# Designing a nanobody against a bacterial DUF982 domain

The target was a DUF982 domain-containing protein from bacteria, a small, mostly helical protein whose family name marks it as a domain of unknown function. The sequence used here may be one domain of a longer protein.

Target sequence: MPPKYPNIPVQLTGHDSNAFMILGLCQRAAKDAGLSQQEIDAFYQEATSGDHDHLIQTAIRWFSCE

The binder was a nanobody, a single antibody domain that reaches its target mainly through three loops, CDR1, CDR2 and CDR3. Its residues are numbered sequentially along the chain shown, not by an antibody scheme.

Starting nanobody: QVQLQESGGGLVQPGGSLRLSCAASGSISSIAEIGWYRQTPGNQRELVATITSKGLTDYADSLKGRFTISRENAENTVYLQMNSLKPEDTAIYYCKYDSFDRDYDEYEYWGQGTQVTVSS

Modelled complex:
Amino acid sequence: MPPKYPNIPVQLTGHDSNAFMILGLCQRAAKDAGLSQQEIDAFYQEATSGDHDHLIQTAIRWFSCE
Amino acid sequence: QVQLQESGGGLVQPGGSLRLSCAASGSISSIAEIGWYRQTPGNQRELVATITSKGLTDYADSLKGRFTISRENAENTVYLQMNSLKPEDTAIYYCKYDSFDRDYDEYEYWGQGTQVTVSS
Repeated sequence: MPPKYPNIPVQLTGHDSNAFMILGLCQRAAKDAGLSQQEIDAFYQEATSGDHDHLIQTAIRWFSCE
Repeated sequence: QVQLQESGGGLVQPGGSLRLSCAASGSISSIAEIGWYRQTPGNQRELVATITSKGLTDYADSLKGRFTISRENAENTVYLQMNSLKPEDTAIYYCKYDSFDRDYDEYEYWGQGTQVTVSS
């Protein structure tokens, strides 16, 4: 399945266990790409609605992650 | 504009337990992460545990199972429960508040530190 925003790259650094940093990287990439604050907030709410694995999968579902 | 008040350190025998508290006050962000780090003389601060505002936790691998981080639902107070303490856990334990601003630039605040001493 392609991500919701395949044109927004997010470079995961290999700190997959650092949920806080993953959230920050994704939200920054979304803001830099011009997504509305409403969309950025929607990402945050979805990403934080479950465990760490859910957060990772949400990031991959929304953005083009490396 | 964030203040961190640490408490709960002290002297304990090996195998004992301590609970550290970190109370954050001021302009607290809803996306903040609060955590505990520790430092021995001559070494860099090392991660112990972190918790996000939504309750996601992270631990140093070697401490998982002995240390538990938690937070009060309605407060910005974070606890570190330390069980089965060993002499190598002796260190200054620091609370760290970490967040992102409107441009998603990271900023942080540190507490003053609390001494934990584990000796036979």

Both the structures and the verdicts on binding below are computed from modelled complexes of the two proteins; nothing was measured.

The starting nanobody was modelled against a largely helical surface. At its center sat the target's Phe20, with Met21 and Gly24 close by. To one side lay a polar, positively charged patch of Gln27, Arg28, Lys31 and Gln37; to the other lay Tyr44, Thr48 and Asp51. CDR3 covered Phe20 and the charged patch, while CDR1 and CDR2 mostly met Tyr44 and its neighbors, though Glu33 of CDR1 also reached Phe20.

Each step below changed the best design so far, called the reference.

## 1. S30F, D98M, S99W and Y104L

This step put larger or more hydrophobic side chains at Ser30, Asp98 and Ser99, and replaced Tyr104 with leucine. Together the mutations were predicted to impair binding, so the starting design stayed the reference. There, the binder's Tyr104 lay against the target's Gln27, Arg28 and Lys31 and hydrogen-bonded to Gln37, while Asp98 met Phe20. Ser30 and Ser99 made only slight contact. The variant could not be placed reliably, so its new contacts are unknown. Leucine cannot form a side-chain hydrogen bond, which may have contributed.

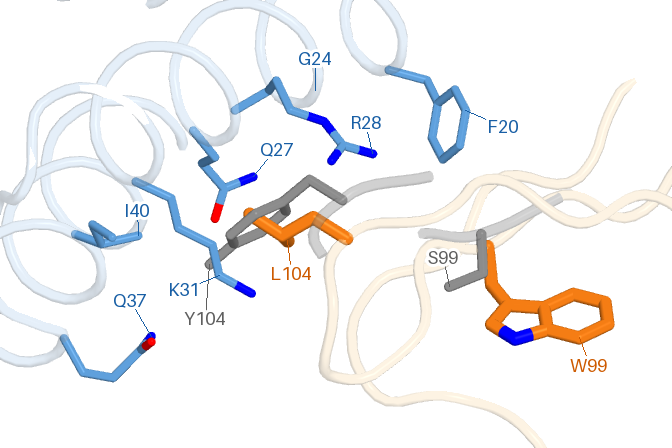
Y104L and S99W near the target's Phe20, Arg28, Lys31 and Gln37, with the old side chains in gray, the new ones in orange and the target's residues in blue. Dashes in these pictures mark polar contacts in a single prediction; the text follows the consensus of the predictions, so the two can differ.

## 2. E33D, F100Y, R102L and Y104F

Here one CDR1 mutation, E33D, joined three in CDR3. The combination was predicted to impair binding, and the reference did not change. In it, the binder's Phe100 nestled against the target's Phe20, Met21 and Gly24, Glu33 also touched Phe20, and Arg102 just brushed Lys31. No dependable model of the variant emerged. Y104F keeps the aromatic ring but removes the hydroxyl, so losing the hydrogen bond to Gln37 is one possible factor among the four changes.

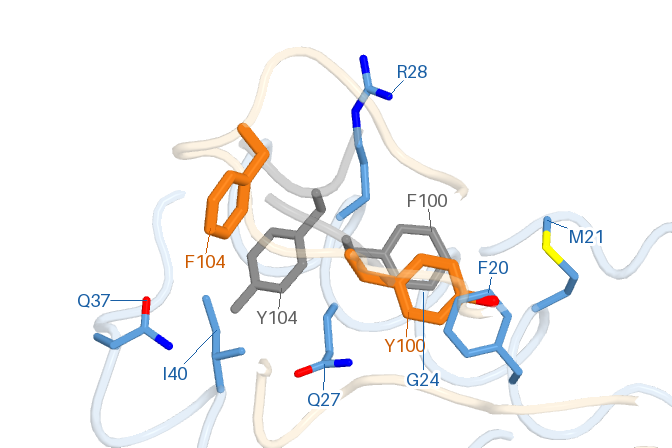
F100Y and Y104F laid onto the earlier design's pose, near the target's Phe20, Gly24, Arg28 and Gln37.

## 3. L56K and Y104V

This pair changed Leu56 in CDR2 to lysine and Tyr104 in CDR3 to valine. It was predicted to impair binding, leaving the starting design in place. Leu56 had rested on the target's Asp51, and Tyr104 had held its place over Gln27, Arg28 and Lys31. Lysine's positive charge might have been expected to suit Asp51, but the model settled on no clear arrangement. Valine is smaller than tyrosine and has no polar group, a plausible reason for the loss, though the two mutations were not separated.

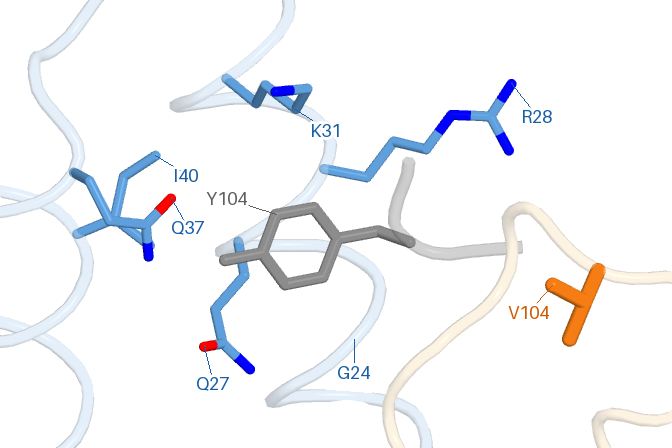
Y104V laid onto the earlier design's pose, near the target's Gln27, Arg28, Lys31 and Gln37.

## 4. A32N and G55K

Ala32 in CDR1 became asparagine, and Gly55 in CDR2 became lysine. The pair was predicted to improve binding, and the design carrying both became the reference. The contacts do little to explain it: residue 32 grazed the target's Phe20 before and after, and residue 55 had no lasting contact in either model. The differences lay elsewhere. The binder's Ile31 now met Phe20 and Tyr104 reached Ile40, while Glu106 let go of Phe20. Which mutation mattered is unknown.

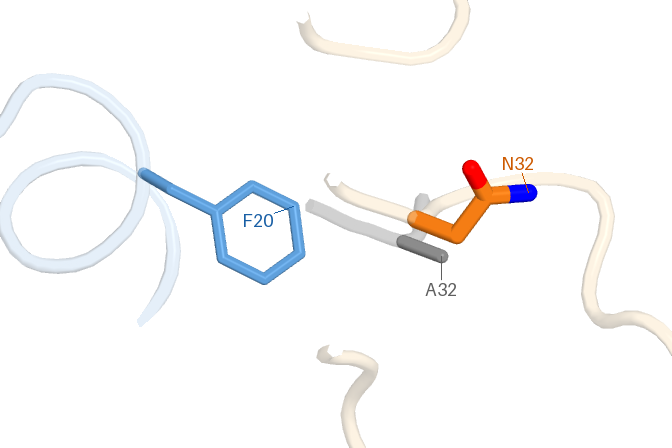
A32N beside the target's Phe20.

## 5. N32V and F100L

This step replaced the newly introduced Asn32 with valine and Phe100 with leucine. Binding was predicted to be severely impaired, and the reference was kept. Phe100 had been packed against the target's Phe20 and Gly24, with Asn32 only lightly touching Phe20. The variant's position could not be modelled with confidence. Leucine is hydrophobic but not aromatic, so a poorer match to Phe20 may be part of the answer; N32V could equally have played a role.

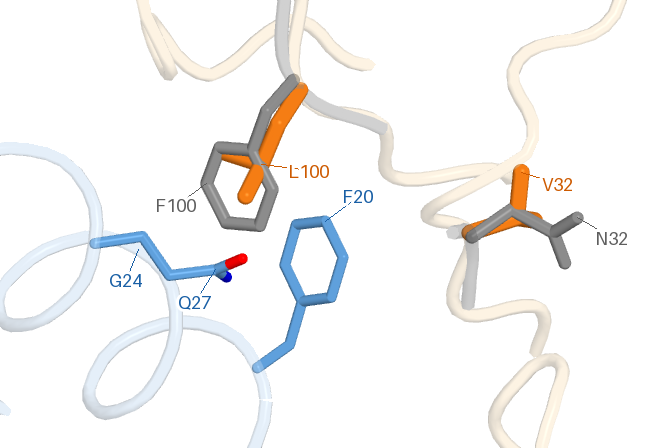
F100L and N32V near the target's Phe20, Gly24 and Gln27.

## 6. E33V, K54Q and L56I

One CDR1 residue and two CDR2 residues changed here. The set was predicted to impair binding by a large margin, so nothing was carried forward. In the reference, Glu33 lay on the target's Phe20, Lys54 on Tyr44 and Thr48, and Leu56 on Asp51. No trustworthy pose replaced these contacts. E33V and K54Q each removed a charge, which may have mattered, but the result cannot be assigned to any one of the three mutations.

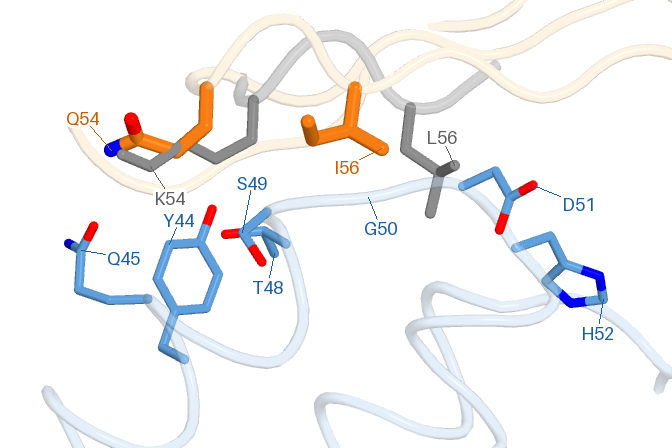
L56I and K54Q near the target's Tyr44, Thr48 and Asp51.

## 7. I31V and S99A

Both mutations were small: Ile31 in CDR1 lost one carbon, and Ser99 in CDR3 lost its hydroxyl. Binding was predicted to be about unchanged, and the reference stayed as it was. Ile31 had touched the target's Phe20 and Tyr44; Val31 kept only Tyr44. Residue 99 skimmed Phe20 in both models. The modest change in size and contact fits the flat result.

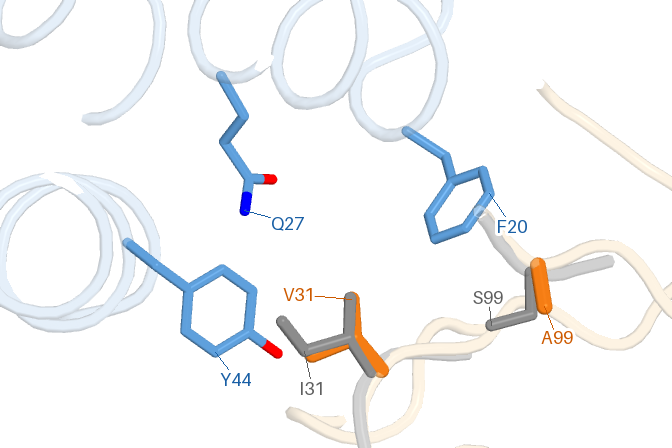
I31V and S99A near the target's Phe20 and Tyr44.

## 8. D58Q, D98N and Y104N

Two aspartates became their uncharged relatives or near relatives, and Tyr104 became asparagine. The prediction was of severely impaired binding, and the reference held. Asp58 had no lasting contact with the target, Asp98 lay on Phe20, and Tyr104 spanned Gln27, Arg28, Lys31 and Ile40 while hydrogen-bonding to Gln37. The variant yielded no reliable model. Asparagine is polar but lacks an aromatic ring, so it may not have covered the same surface.

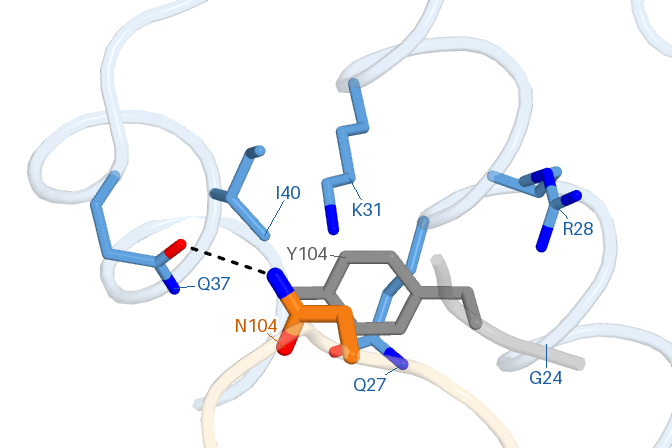
Y104N near the target's Gln27, Arg28, Lys31, Gln37 and Ile40.

## 9. N32I, E33Q, S99T and Y104F

Two neighboring CDR1 residues changed along with two in CDR3. The four together were predicted to impair binding strongly, so the reference remained. Glu33 had been in contact with the target's Phe20, which Asn32 and Ser99 only grazed, while Tyr104 had its broad contacts and its hydrogen bond to Gln37. How the variant might sit was left unresolved. The hydroxyl lost in Y104F is a candidate cause, as is the charge lost in E33Q.

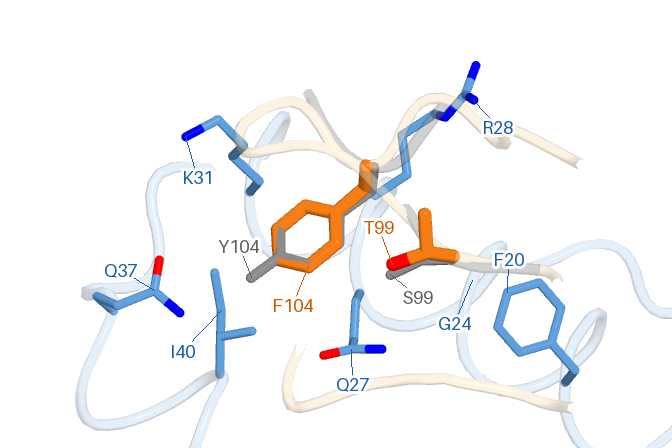
Y104F and S99T near the target's Phe20, Arg28, Lys31 and Gln37.

## 10. F100N and Y104F

This step altered two aromatic residues of CDR3. Binding was predicted to be severely impaired, and neither mutation was kept. Phe100 had lain on the target's Phe20 and Gly24, and Tyr104 on the neighboring patch from Gln27 to Ile40. The modelling offered no confident replacement for that arrangement. Asparagine is polar and much less hydrophobic than phenylalanine, which probably suits Phe20 poorly, although Y104F may have added to the harm.

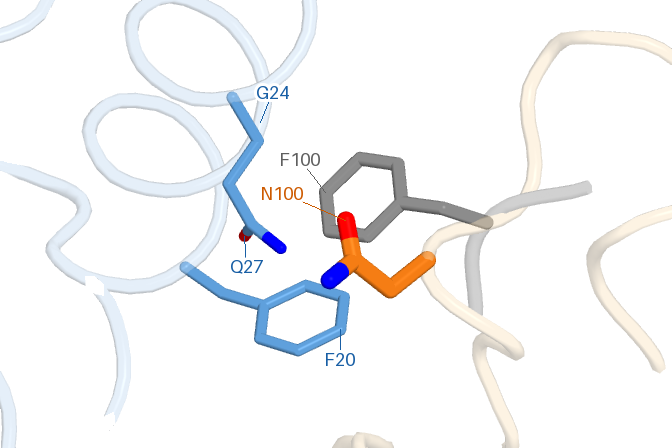
F100N laid onto the earlier design's pose, near the target's Phe20, Gly24 and Gln27.

## 11. K54T, D58N and D103V

Each of these mutations removed a charged side chain, two in CDR2 and one in CDR3. The result was a predicted large loss of binding, and the reference went on unaltered. Lys54 had rested on the target's Tyr44 and Thr48, Asp103 had lightly touched Arg28 and Lys31, and Asp58 had made no steady contact. The variant had no dependable pose. Losing Asp103's negative charge beside two positive residues may have hurt, but no single mutation can be blamed.

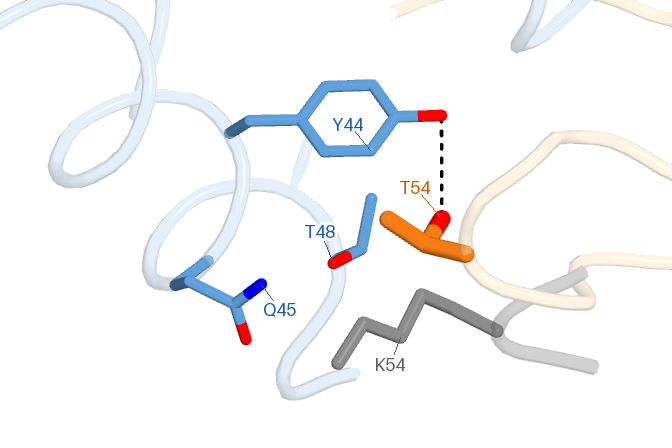
K54T near the target's Tyr44, Gln45 and Thr48.

## 12. T52I, L56I and E106I

Three positions, two in CDR2 and one in CDR3, became isoleucine. Together they were predicted to improve binding by a large margin, and all three entered the reference. Thr52 had touched the target's Phe20; Ile52 met Ala19, Phe20 and Leu23. Residue 56 extended from Asp51 to Thr48, His52 and Leu55, and Ile106 packed on Phe20 and Met21, where Glu106 had only grazed Met21. Lys55 also reached Gly50, though Lys54 lost Tyr44 and Thr48. Greater hydrophobic contact is the likely reason, with the credit shared.

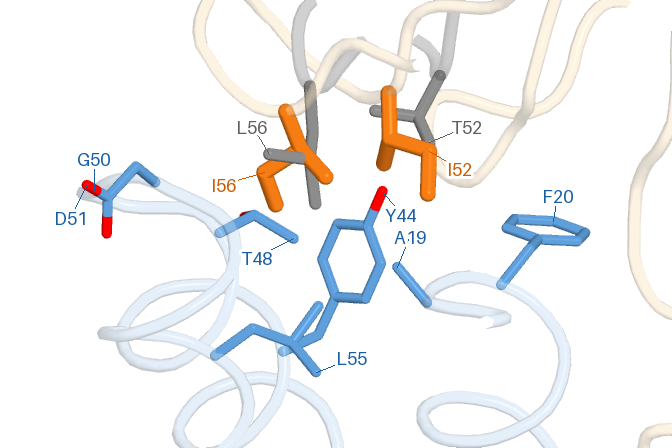
L56I and T52I near the target's Ala19, Phe20, Thr48, Asp51 and Leu55.

## 13. N32D and S53K

Asn32 in CDR1 became aspartate, and Ser53 in CDR2 became lysine. Binding was predicted to stay about the same, so the reference was not replaced. Residue 32 lightly touched the target's Phe20 and Tyr44 in both models. Lys53, by contrast, packed on Tyr44 and Thr48 and hydrogen-bonded to Gln45 and Thr48, where Ser53 had only brushed Thr48. The contacts do not explain why these additions brought no predicted gain.

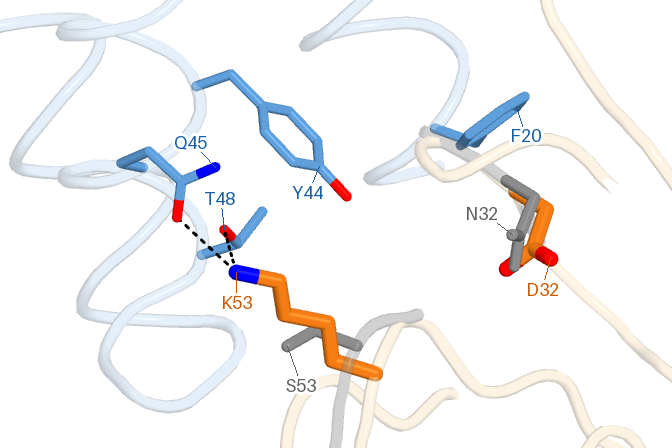
S53K and N32D near the target's Phe20, Tyr44, Gln45 and Thr48.

## 14. I52P, S53V and D105Y

Two neighboring CDR2 residues changed, together with Asp105 in CDR3. The set was predicted to impair binding severely, and the reference stood. Pro52 lost Ile52's contacts with the target's Ala19, Phe20 and Leu23, while Val53 took up Ala19 and Phe20. Tyr105 kept a hydrogen bond to Arg28 but not Asp105's salt bridge. The whole binder also shifted, bringing its framework residues Tyr37 and Lys96 to the target's Asp16 and losing contacts made by Ile31, Lys55 and Phe100. The lost charge pairing may have contributed to the poor result.

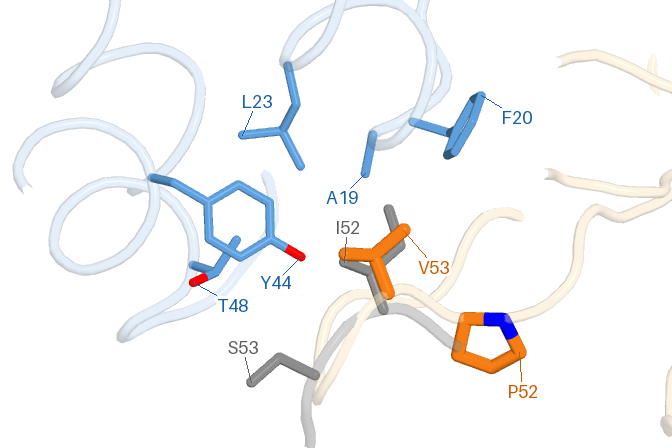
I52P and S53V near the target's Ala19, Phe20, Leu23 and Thr48.

## 15. I31Y, E33S, D98E and S99A

Two CDR1 residues and two CDR3 residues changed together. This combination was predicted to improve binding, and it became the reference. Tyr31 kept Ile31's contact with the target's Tyr44 and added a hydrogen bond to Asp41. Ser33 and Glu98 both stayed against Phe20, as their predecessors had, and Ala99 still only skimmed it. Elsewhere, the binder's Asp58 gained a hydrogen bond to His52. Tyrosine's hydroxyl, absent from isoleucine, offers a reasonable partial explanation, but the four mutations were not tested apart.

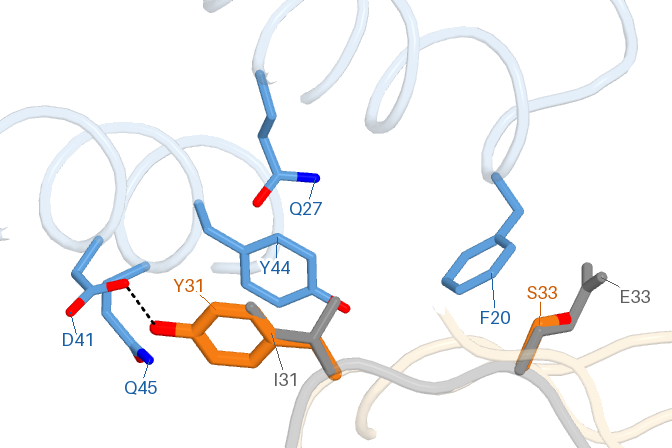
I31Y and E33S near the target's Phe20, Asp41 and Tyr44.

## 16. S33E, K55R, I56M and Y104E

This step restored glutamate at position 33 and changed three other contact residues. It was predicted to impair binding, and the reference was retained. Glu33 still lay on the target's Phe20. Arg55 kept Gly50 but lost Lys55's hydrogen bond to the backbone of Ser49, and Met56 gave up Thr48 and His52 while gaining Ala19. Glu104 hydrogen-bonded to Gln27 but lost Gln37, Lys31 and Ile40. Glutamate's lack of an aromatic ring may account for some of the lost coverage.

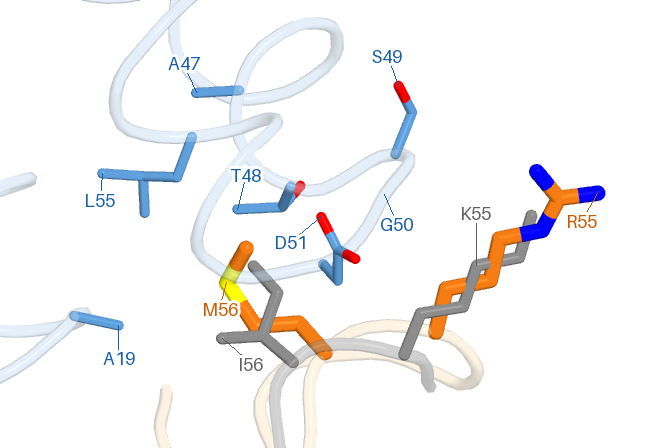
I56M and K55R near the target's Ala19, Ser49, Gly50, Asp51 and Leu55.

## 17. Y31P, A99G and R102K

The last step changed one CDR1 residue and two in CDR3. It was predicted to impair binding, so the reference was unchanged. Pro31 touched the target's Phe20, Leu23 and Tyr44 but lost Tyr31's hydrogen bond to Asp41, which a proline side chain cannot make. That is a likely contributor. Gly99 grazed Phe20 much as Ala99 had, and Lys102 kept the hydrogen bond from the binder's backbone to Lys31.

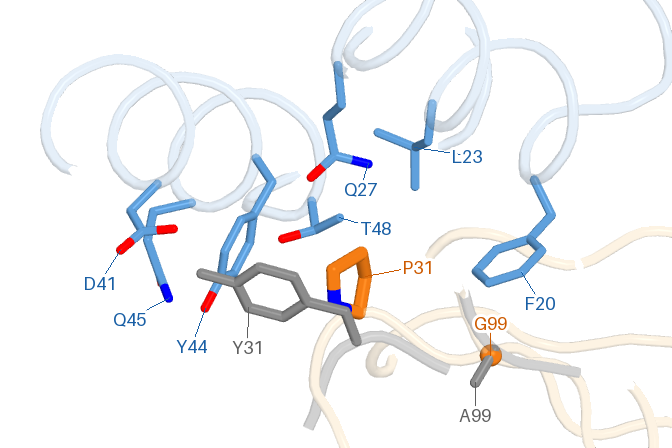
Y31P and A99G near the target's Phe20, Leu23, Asp41 and Tyr44.

## The final design

The best design overall was the one from step 15, predicted to bind far better than the starting nanobody. The model was confident of its interface, but whether it binds in reality is unknown.

Final nanobody: QVQLQESGGGLVQPGGSLRLSCAASGSISSYNSIGWYRQTPGNQRELVATIISKKITDYADSLKGRFTISRENAENTVYLQMNSLKPEDTAIYYCKYEAFDRDYDIYEYWGQGTQVTVSS

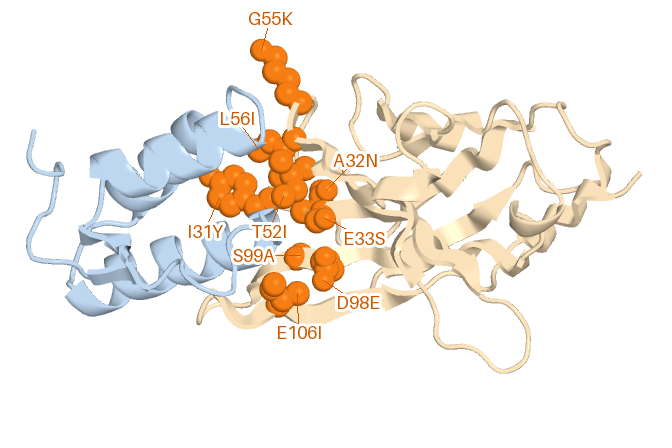
The whole final complex, with the target in pale blue, the binder in pale orange and the side chains that differ from the start shown as orange spheres.

## What this target wants from a binder

The predictions favor a hydrophobic center around the target's Phe20. Phenylalanine at binder position 100 belongs there: tyrosine, leucine and asparagine all appeared in sets predicted to bind worse. Isoleucines at 52 and 106 extend the center toward Ala19, Leu23 and Met21. Isoleucine at 56 looks useful too, but it depends on context, since it appeared in both a much weaker set and a much stronger one.

Beside that center, the predictions favor tyrosine at 104, which combines a ring with a hydroxyl across Gln27, Arg28, Lys31, Gln37 and Ile40. Every substitute tried there, including phenylalanine, came in a set predicted to impair binding, though never alone. Negative charge also suits this patch: Asp103 pairs with Lys31 and Asp105 with Arg28, and the sets that removed either were predicted to do much worse.

At the other edge, the predictions favor tyrosine at 31 to reach Asp41 and Tyr44, lysine at 55 to reach Ser49 and Gly50, and aspartate at 58 to reach His52. The support here is more tentative, because these residues were always changed in company. Position 33 tolerates serine against Phe20, at least in the final setting.

What to avoid, then, is trimming the aromatic residues at 100 and 104, stripping the acidic residues that face Arg28 and Lys31, or putting proline at 31 or 52. Extra contacts alone are no guarantee either: lysine at 53 gained several, yet its set was predicted to bind no better.